# Mutating an antibody Fv against an excisionase family protein

The target is an excisionase family DNA binding protein from Haloactinospora alba: MSIPHSWPAPLLRPGDVAEVFGVTTSTVNVWVREGRLSPVVVTPGGHRRFLPDDVHTLLAAIHHQDGGGQA

The starting Fv, numbered sequentially along each chain: VH: EVQLQQSGAELVRPGSSVKISCKGSGYTFTDYSMNWVKQRPGQGLEWIGQINPYYDFVNYNGKFKGKATLTADKSSSTAYMQLSSLTSEDSAVYFCASARATGSSYMQFWGQGTSVTVSS VL: DIVLTQSPASLTVSLGQRATISCRASESLYDDGRYKLHWYQQKPGQPPKLLIYRASTLESGIPARFSGSGSRTDFTLTINPVEADDVATYYCQQSFRVPYTFGGGTKLEIK

Folding the sequences together gives this model.
């Protein structure tokens, strides 16, 4: 597991992820349900947490789908 | 002290492009998204878009897709907005404004504004 | 897009009186335990300045005579007492989802 350089920030709450993409927490929950994003931790109270690197990976995946096939 | 310093006023011709800069200092540039806001003379505020320099991600108001292009240079703590295919409707003051990248996205710090005048 | 309707469009008050400005959202702004509604002051020739964030939290350096309240769709900015320095236009802004939007503004004047 290689995390020291590319993960300097704390884990993200669903609302933090939503703000990166300009969406609501409801949209993030849909992404989790669809397997497009997975929490790295679920607290005993059911609160999800996400790695910043996983958010960046999701962004790259969305970009490739929109621009796929172009140089 | 946090400062957002914008580039100077622009007087340009229709059909041209302009690139406005916004240099941030006194805070960690990648902890904040940079927002751009348009204000036409005597009118209200209109959000153009935001760039998140940590995630290298841009959200545009659909009204400005194709008009505005947002970029950032983390090494110089500078954000840019390019406006293309300028018309008289683009004559306005343009503000940059920083909001913490995660948390409620309220615009805490504002640049002084850059006046763009498009004239034939 | 979320529409923010401010009322009144302009407001004239006497020095020392209370000013109340309304912002109504076309849908609830509640997400993740927070109201994503913020207030700004703008004086002519100047950029907007943040006054209140998350409906009711006062920004550092802003006088306590500014306060915010409200919930879900109905929000209020209160200035009490109004001082001469408060002559400005006031805007609400939502950050619930993109595109972020502003209210139409409320111009405060002193008679």

Every structure and binding effect described here is computed rather than measured.

## VH Y55P

What happens when proline replaces Tyr55 in CDR-H2? The starting design, our first incumbent, has no reliable placement on the target, so the tyrosine has no known partners.

The variant is predicted to bind worse. It also lacks a dependable pose, leaving no contacts to explain the result.

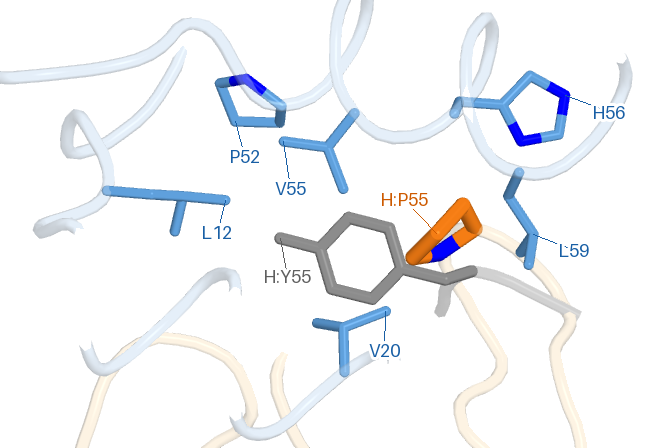
VH Y55P near target Val20, Val55, His56 and Leu59, with the old side chain gray, the new one orange and target residues blue. Here and below, any dashes link polar atoms that lie close in one sampled model; the description keeps to bonds found in a majority of the models.

## VH A101R + VL D32H + VL K36R

How does the design respond to more positive charge across CDR-H3 and CDR-L1? None of the original residues has an established contact.

It underperforms the incumbent in silico. Its placement remains uncertain, and the mutations cannot be judged separately.

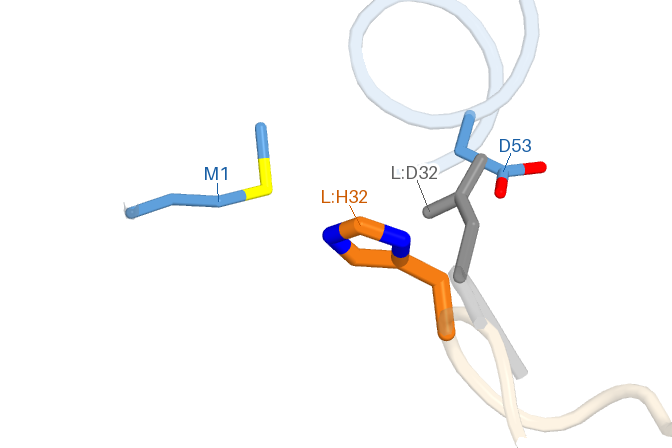
VL D32H with target Met1 and Asp53, the old binder overlaid on the new pose.

## VH N52E + VH Y54I + VH S105G

What follows from an acid and a branched hydrocarbon in CDR-H2, plus a glycine in CDR-H3? The outgoing residues again have no defined partners.

The result is a predicted loss. No convincing complex emerges to show why.

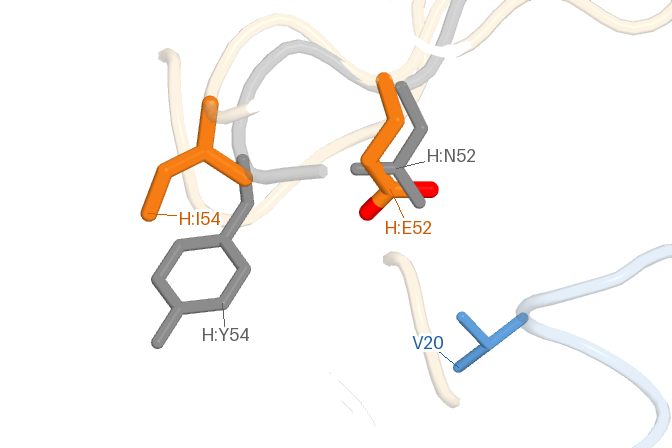
VH Y54I + VH N52E with target Val20, the old binder overlaid on the new pose.

## VL F96R

What does exchanging an aromatic ring for arginine do in CDR-L3? Phe96 has no assignable contacts.

This mutation is predicted to be advantageous, and the variant becomes the incumbent. The Fv now adopts a credible pose, with Arg96 against Thr24 in a target loop. A flexible, polar-tipped side chain may suit that spot better than a rigid ring, although no salt bridge appears.

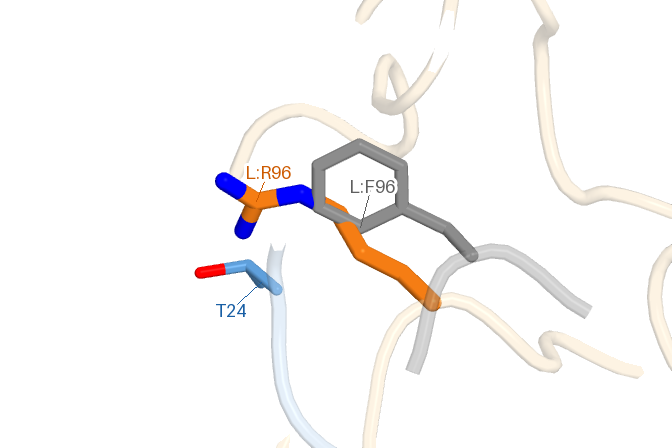
VL F96R beside target Thr24.

## VL V98A

Does side-chain size matter at Val98 in CDR-L3? It rests on target Gly22, and their backbones share a hydrogen bond.

The modelled interaction gets weaker, and the pose becomes uncertain. Alanine can make the same backbone bond, so valine's extra bulk may help steady the loop in this particular design.

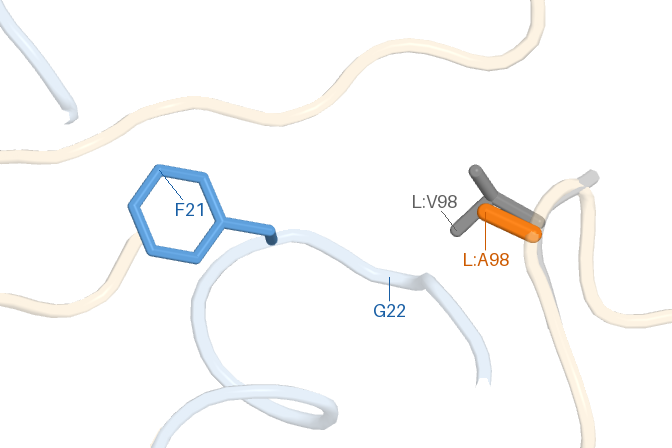
VL V98A beside target Phe21 and Gly22.

## VH R100T + VL D31L

What if two charged residues become neutral? Arg100 in CDR-H3 only grazes target Glu19. Asp31 in CDR-L1 lies against target Thr24 and Thr25, hydrogen bonding to the latter's side chain and backbone.

The pair is predicted to be severely damaging, and no reliable pose survives. Leucine cannot reproduce aspartate's side-chain hydrogen bonds, a plausible cause, though R100T may contribute.

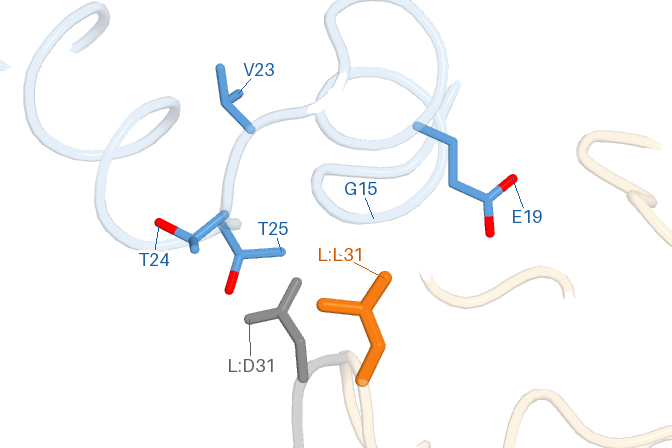
VL D31L near target Val23, Thr24 and Thr25.

## VH N52T + VH Y54F + VH A101P

How much do lightly engaged positions matter? In CDR-H2, Asn52 brushes target Val20 and Tyr54 leans on target Pro52. Ala101 in CDR-H3 just reaches target Glu19.

The variant is predicted to bind far worse and loses its defined placement. Such modest contacts hardly explain this. Proline might distort CDR-H3, but it is not tested alone.

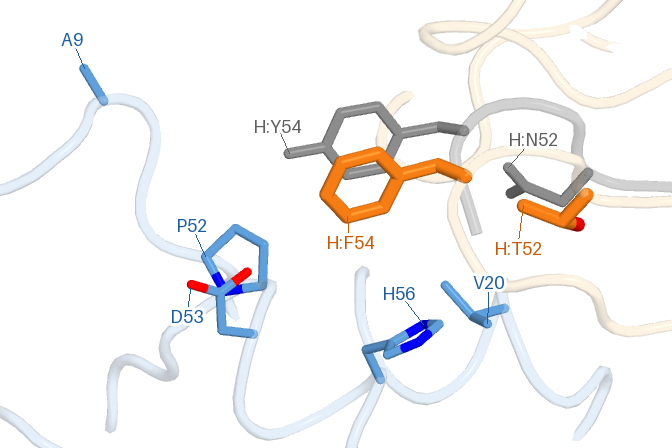
VH Y54F + VH N52T near target Val20, Pro52 and His56.

## VH S105N + VL R34E

What comes of a larger polar residue in CDR-H3 and a charge reversal in CDR-L1? VH Ser105 hydrogen bonds to target Glu19 through both backbone and side chain, while VL Arg34 has no persistent partner.

A large predicted loss follows, with no trustworthy pose. Asparagine may fit poorly beside Glu19, or the new glutamate may disturb CDR-L1.

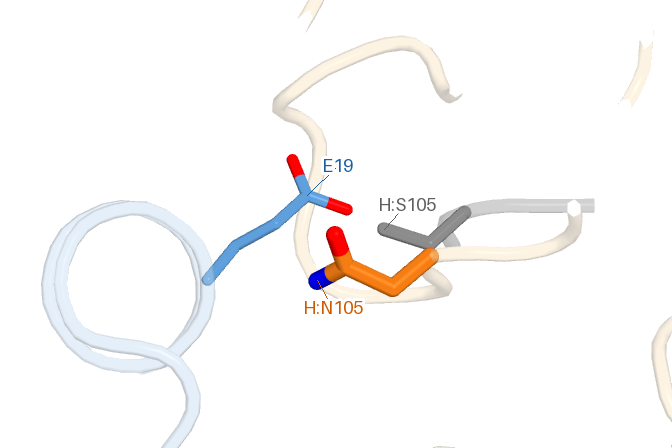
VH S105N beside target Glu19.

## VH F57V + VL D32Q

How do a smaller hydrophobic residue and a neutral amide fare? Phe57 in CDR-H2 covers target Val20, Phe21 and Leu59. Asp32 in CDR-L1 forms a salt bridge with target Arg13 and touches target Gly15.

The variant badly underperforms in silico, and its position is unresolved. Valine probably covers less of the hydrophobic patch, and glutamine cannot form the salt bridge. Either could be responsible.

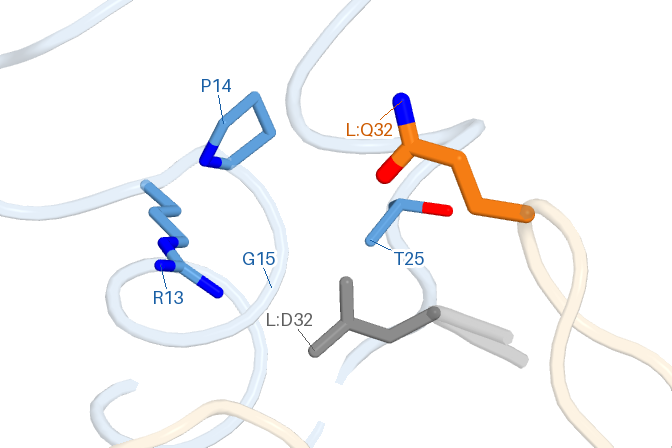
VL D32Q near target Arg13, Gly15 and Thr25.

## VH Y55R + VL D32P + VL R96L

What happens when CDR-H2, CDR-L1 and CDR-L3 change together? VH Tyr55 nestles against target Val20, Val55, His56 and Leu59. VL Asp32 pairs with target Arg13, and VL Arg96 meets target Thr24.

The modelled interaction gets much weaker, with no settled pose. Charge on a largely hydrophobic patch is probably costly, but the other mutations also remove interacting side chains.

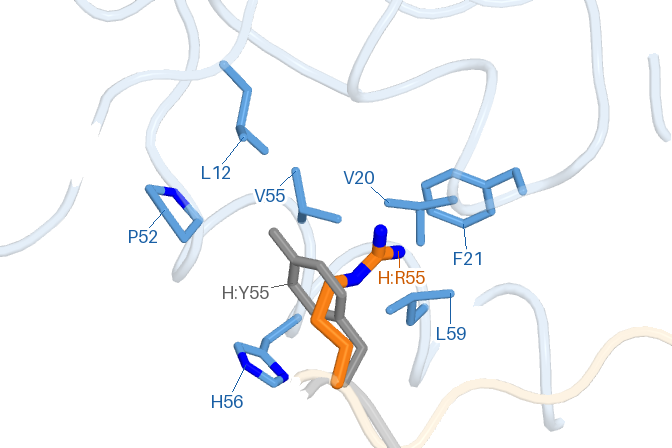
VH Y55R near target Val20, Val55, His56 and Leu59, the variant overlaid on the earlier pose.

## VH F57Y

What does adding a hydroxyl do to Phe57, whose ring contacts target Val20, Phe21 and Leu59?

The mutation is predicted to be tolerated, performing about as well as the incumbent, which stays. Tyr57 keeps Phe21 and Leu59 but loses Val20 here. The shared ring probably does most of the work.

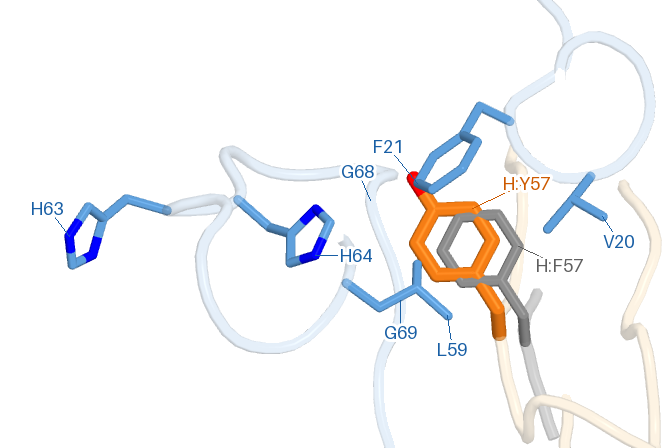
VH F57Y near target Val20, Phe21 and Leu59.

## VH A101L + VH S105D + VL R97K

What is the effect of added bulk and an acid in CDR-H3, with a conservative swap in CDR-L3? VH Ala101 skims target Glu19, VH Ser105 hydrogen bonds to it, and VL Arg97 lightly touches target Gly22 and Thr24.

The combination is predicted to bind much worse and cannot be placed reliably. Repulsion between Asp105 and Glu19 is a reasonable, unproven explanation.

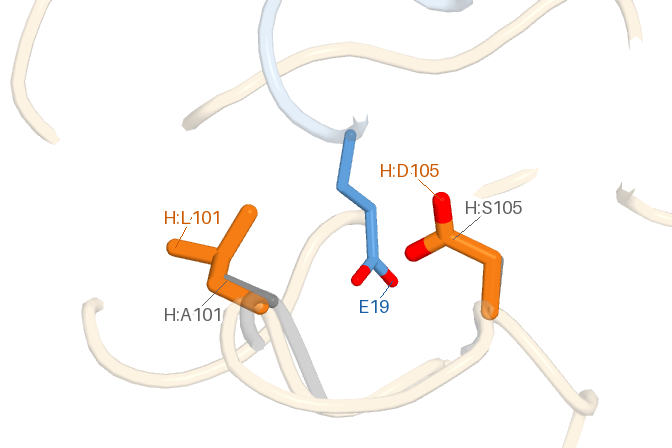
VH S105D + VH A101L near target Glu19, the variant overlaid on the earlier pose.

## VH Y55V + VH F57G + VL R96H

How does the Fv fare with smaller residues at these positions? VH Tyr55 and Phe57 share target Val20 and Leu59, while VL Arg96 rests on target Thr24.

The predicted loss is large, and the pose dissolves. Removing both rings probably leaves the hydrophobic patch uncovered, though histidine's share of the effect is unknown.

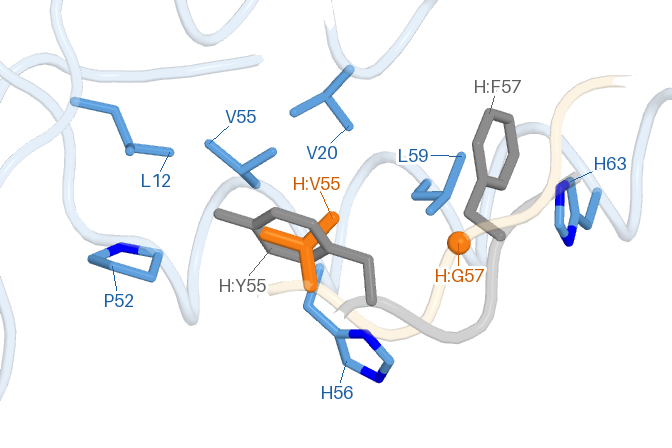
VH Y55V + VH F57G near target Val20, Val55, His56 and Leu59.

## VH Y55L + VH S105T

What if the replacements keep similar chemistry? Leucine offers hydrophobic bulk where Tyr55 meets target Val20, Val55, His56 and Leu59. Threonine retains the hydroxyl that Ser105 presents to target Glu19.

These mutations are predicted to be very damaging, leaving no dependable complex. Shape may matter: leucine lacks a flat ring, and threonine's branch could crowd CDR-H3.

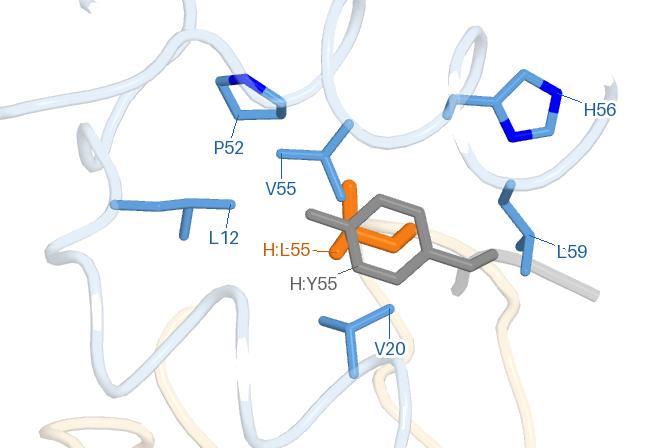
VH Y55L near target Val20, Val55, His56 and Leu59.

## VH Y55R + VL D32N

How does arginine at VH 55 fare alongside a nearly shape-preserving change at VL 32? Tyr55 sits on the target's hydrophobic patch, and Asp32 pairs with target Arg13.

The variant falls far short of the incumbent in silico, again without a clear pose. Asparagine lacks the charge for a salt bridge, but Y55R could equally account for the result.

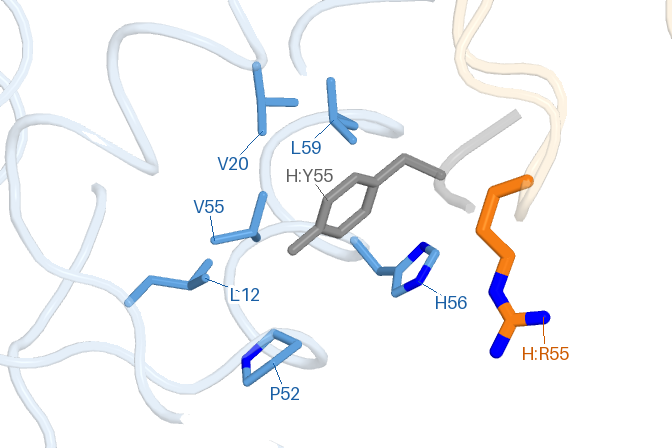
VH Y55R near target Val20, Pro52, His56 and Leu59, the variant overlaid on the earlier pose.

## VH F57Y + VH S104G + VH Y106G

What happens when F57Y accompanies two glycines in CDR-H3? Phe57 contacts target Val20, Phe21 and Leu59. Ser104 hydrogen bonds to target Glu19 through its backbone, and Tyr106 has no lasting target contact.

The variant greatly outperforms the incumbent in silico and replaces it. Tyr57 keeps the phenylalanine's partners, Gly104 keeps the backbone bond, and Gly106 remains unengaged.

New hydrogen bonds join VH Tyr55 to the backbone of target Pro52, the VH Gly103 backbone to target Asp16, and the VL Asp32 backbone to target Arg13. VH Ser105 loses its bonds to Glu19. Since F57Y alone changes little, the glycines probably let CDR-H3 settle differently, perhaps with help from the tyrosine.

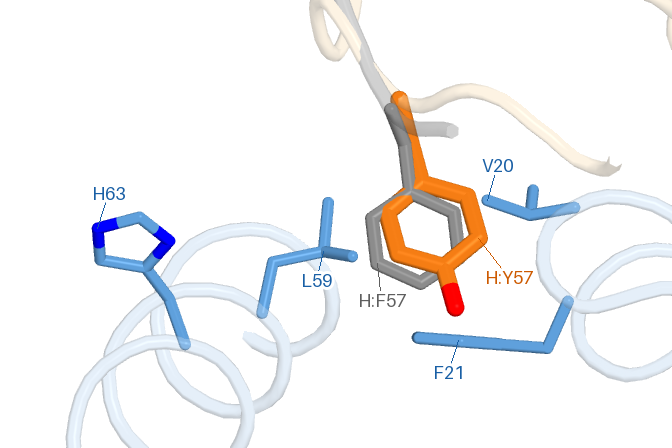
VH F57Y near target Val20, Phe21, Leu59 and His63.

## VH Q50H + VL V98A

What does V98A do in this incumbent, paired with histidine in CDR-H2? VH Gln50 grazes target Glu19, and VL Val98 touches target Gly22 with a hydrogen bond between their backbones.

The pair brings a predicted gain and is carried forward. His50 lightly contacts Glu19 and Val20, while Ala98 preserves both interactions with Gly22. Histidine may supply the benefit, or the earlier mutations may make valine's bulk unnecessary. This trial cannot separate those possibilities.

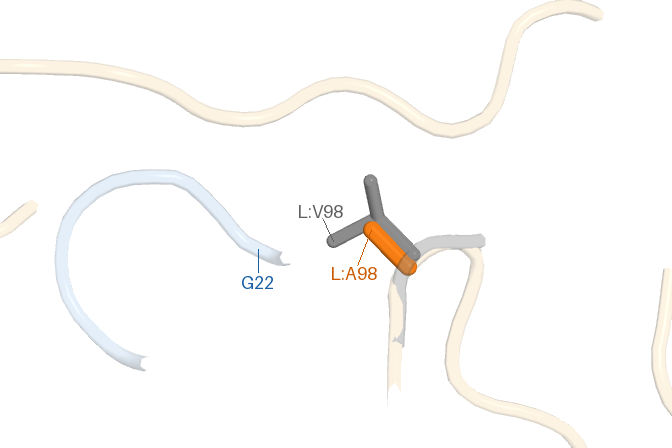
VL V98A beside target Gly22.

## VH G104S

What does restoring serine do in CDR-H3, where the Gly104 backbone hydrogen bonds to target Glu19?

The modelled interaction gets far weaker. Ser104 loses the bond and only brushes Glu19. Serine makes this bond in an earlier incumbent, so the likely problem is specific to the remodelled loop, which may need glycine's small size or backbone freedom.

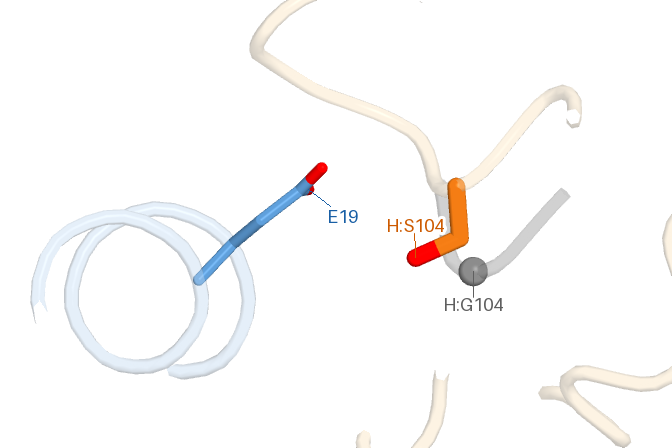
VH G104S beside target Glu19.

## What the target wants from a binder

The best design carries VH Q50H + F57Y + S104G + Y106G and VL F96R + V98A. It has a confidently modelled interface and is predicted to bind far better than the start.

Its sequence: VH: EVQLQQSGAELVRPGSSVKISCKGSGYTFTDYSMNWVKQRPGQGLEWIGHINPYYDYVNYNGKFKGKATLTADKSSSTAYMQLSSLTSEDSAVYFCASARATGGSGMQFWGQGTSVTVSS VL: DIVLTQSPASLTVSLGQRATISCRASESLYDDGRYKLHWYQQKPGQPPKLLIYRASTLESGIPARFSGSGSRTDFTLTINPVEADDVATYYCQQSRRAPYTFGGGTKLEIK

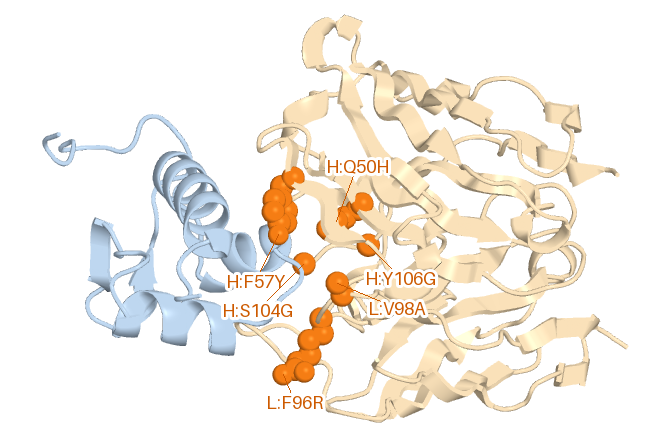
The final complex, with the target pale blue, the binder pale orange and side chains that differ from the start as orange spheres.

The predictions favor aromatic rings at VH 55 and 57, covering the helical target surface of Val20, Phe21, Val55, His56 and Leu59. Tyr55 also hydrogen bonds to the target's Pro52 backbone, while position 57 accepts phenylalanine or tyrosine. VH Tyr54 and Asn59 extend this patch, contacting target His56 and Phe21 respectively.

At target Asp16 and Glu19, they favor backbone hydrogen bonds from a glycine-rich CDR-H3, with the clearest evidence for Gly104. In CDR-L1, they favor keeping Asp31 to hydrogen bond with target Thr25 and Asp32 to pair with target Arg13, although neither is mutated alone. In CDR-L3, they favor Arg96 against target Thr24 and a backbone bond from position 98 to target Gly22, where the choice of valine or alanine appears to depend on context.

The predictions argue against serine at VH 104 in the remodelled loop. More tentatively, because most of the evidence comes from combined mutations, they discourage nonaromatic residues at VH 55 and 57, larger or acidic ones at VH 105, and removal of the CDR-L1 aspartates at 31 and 32.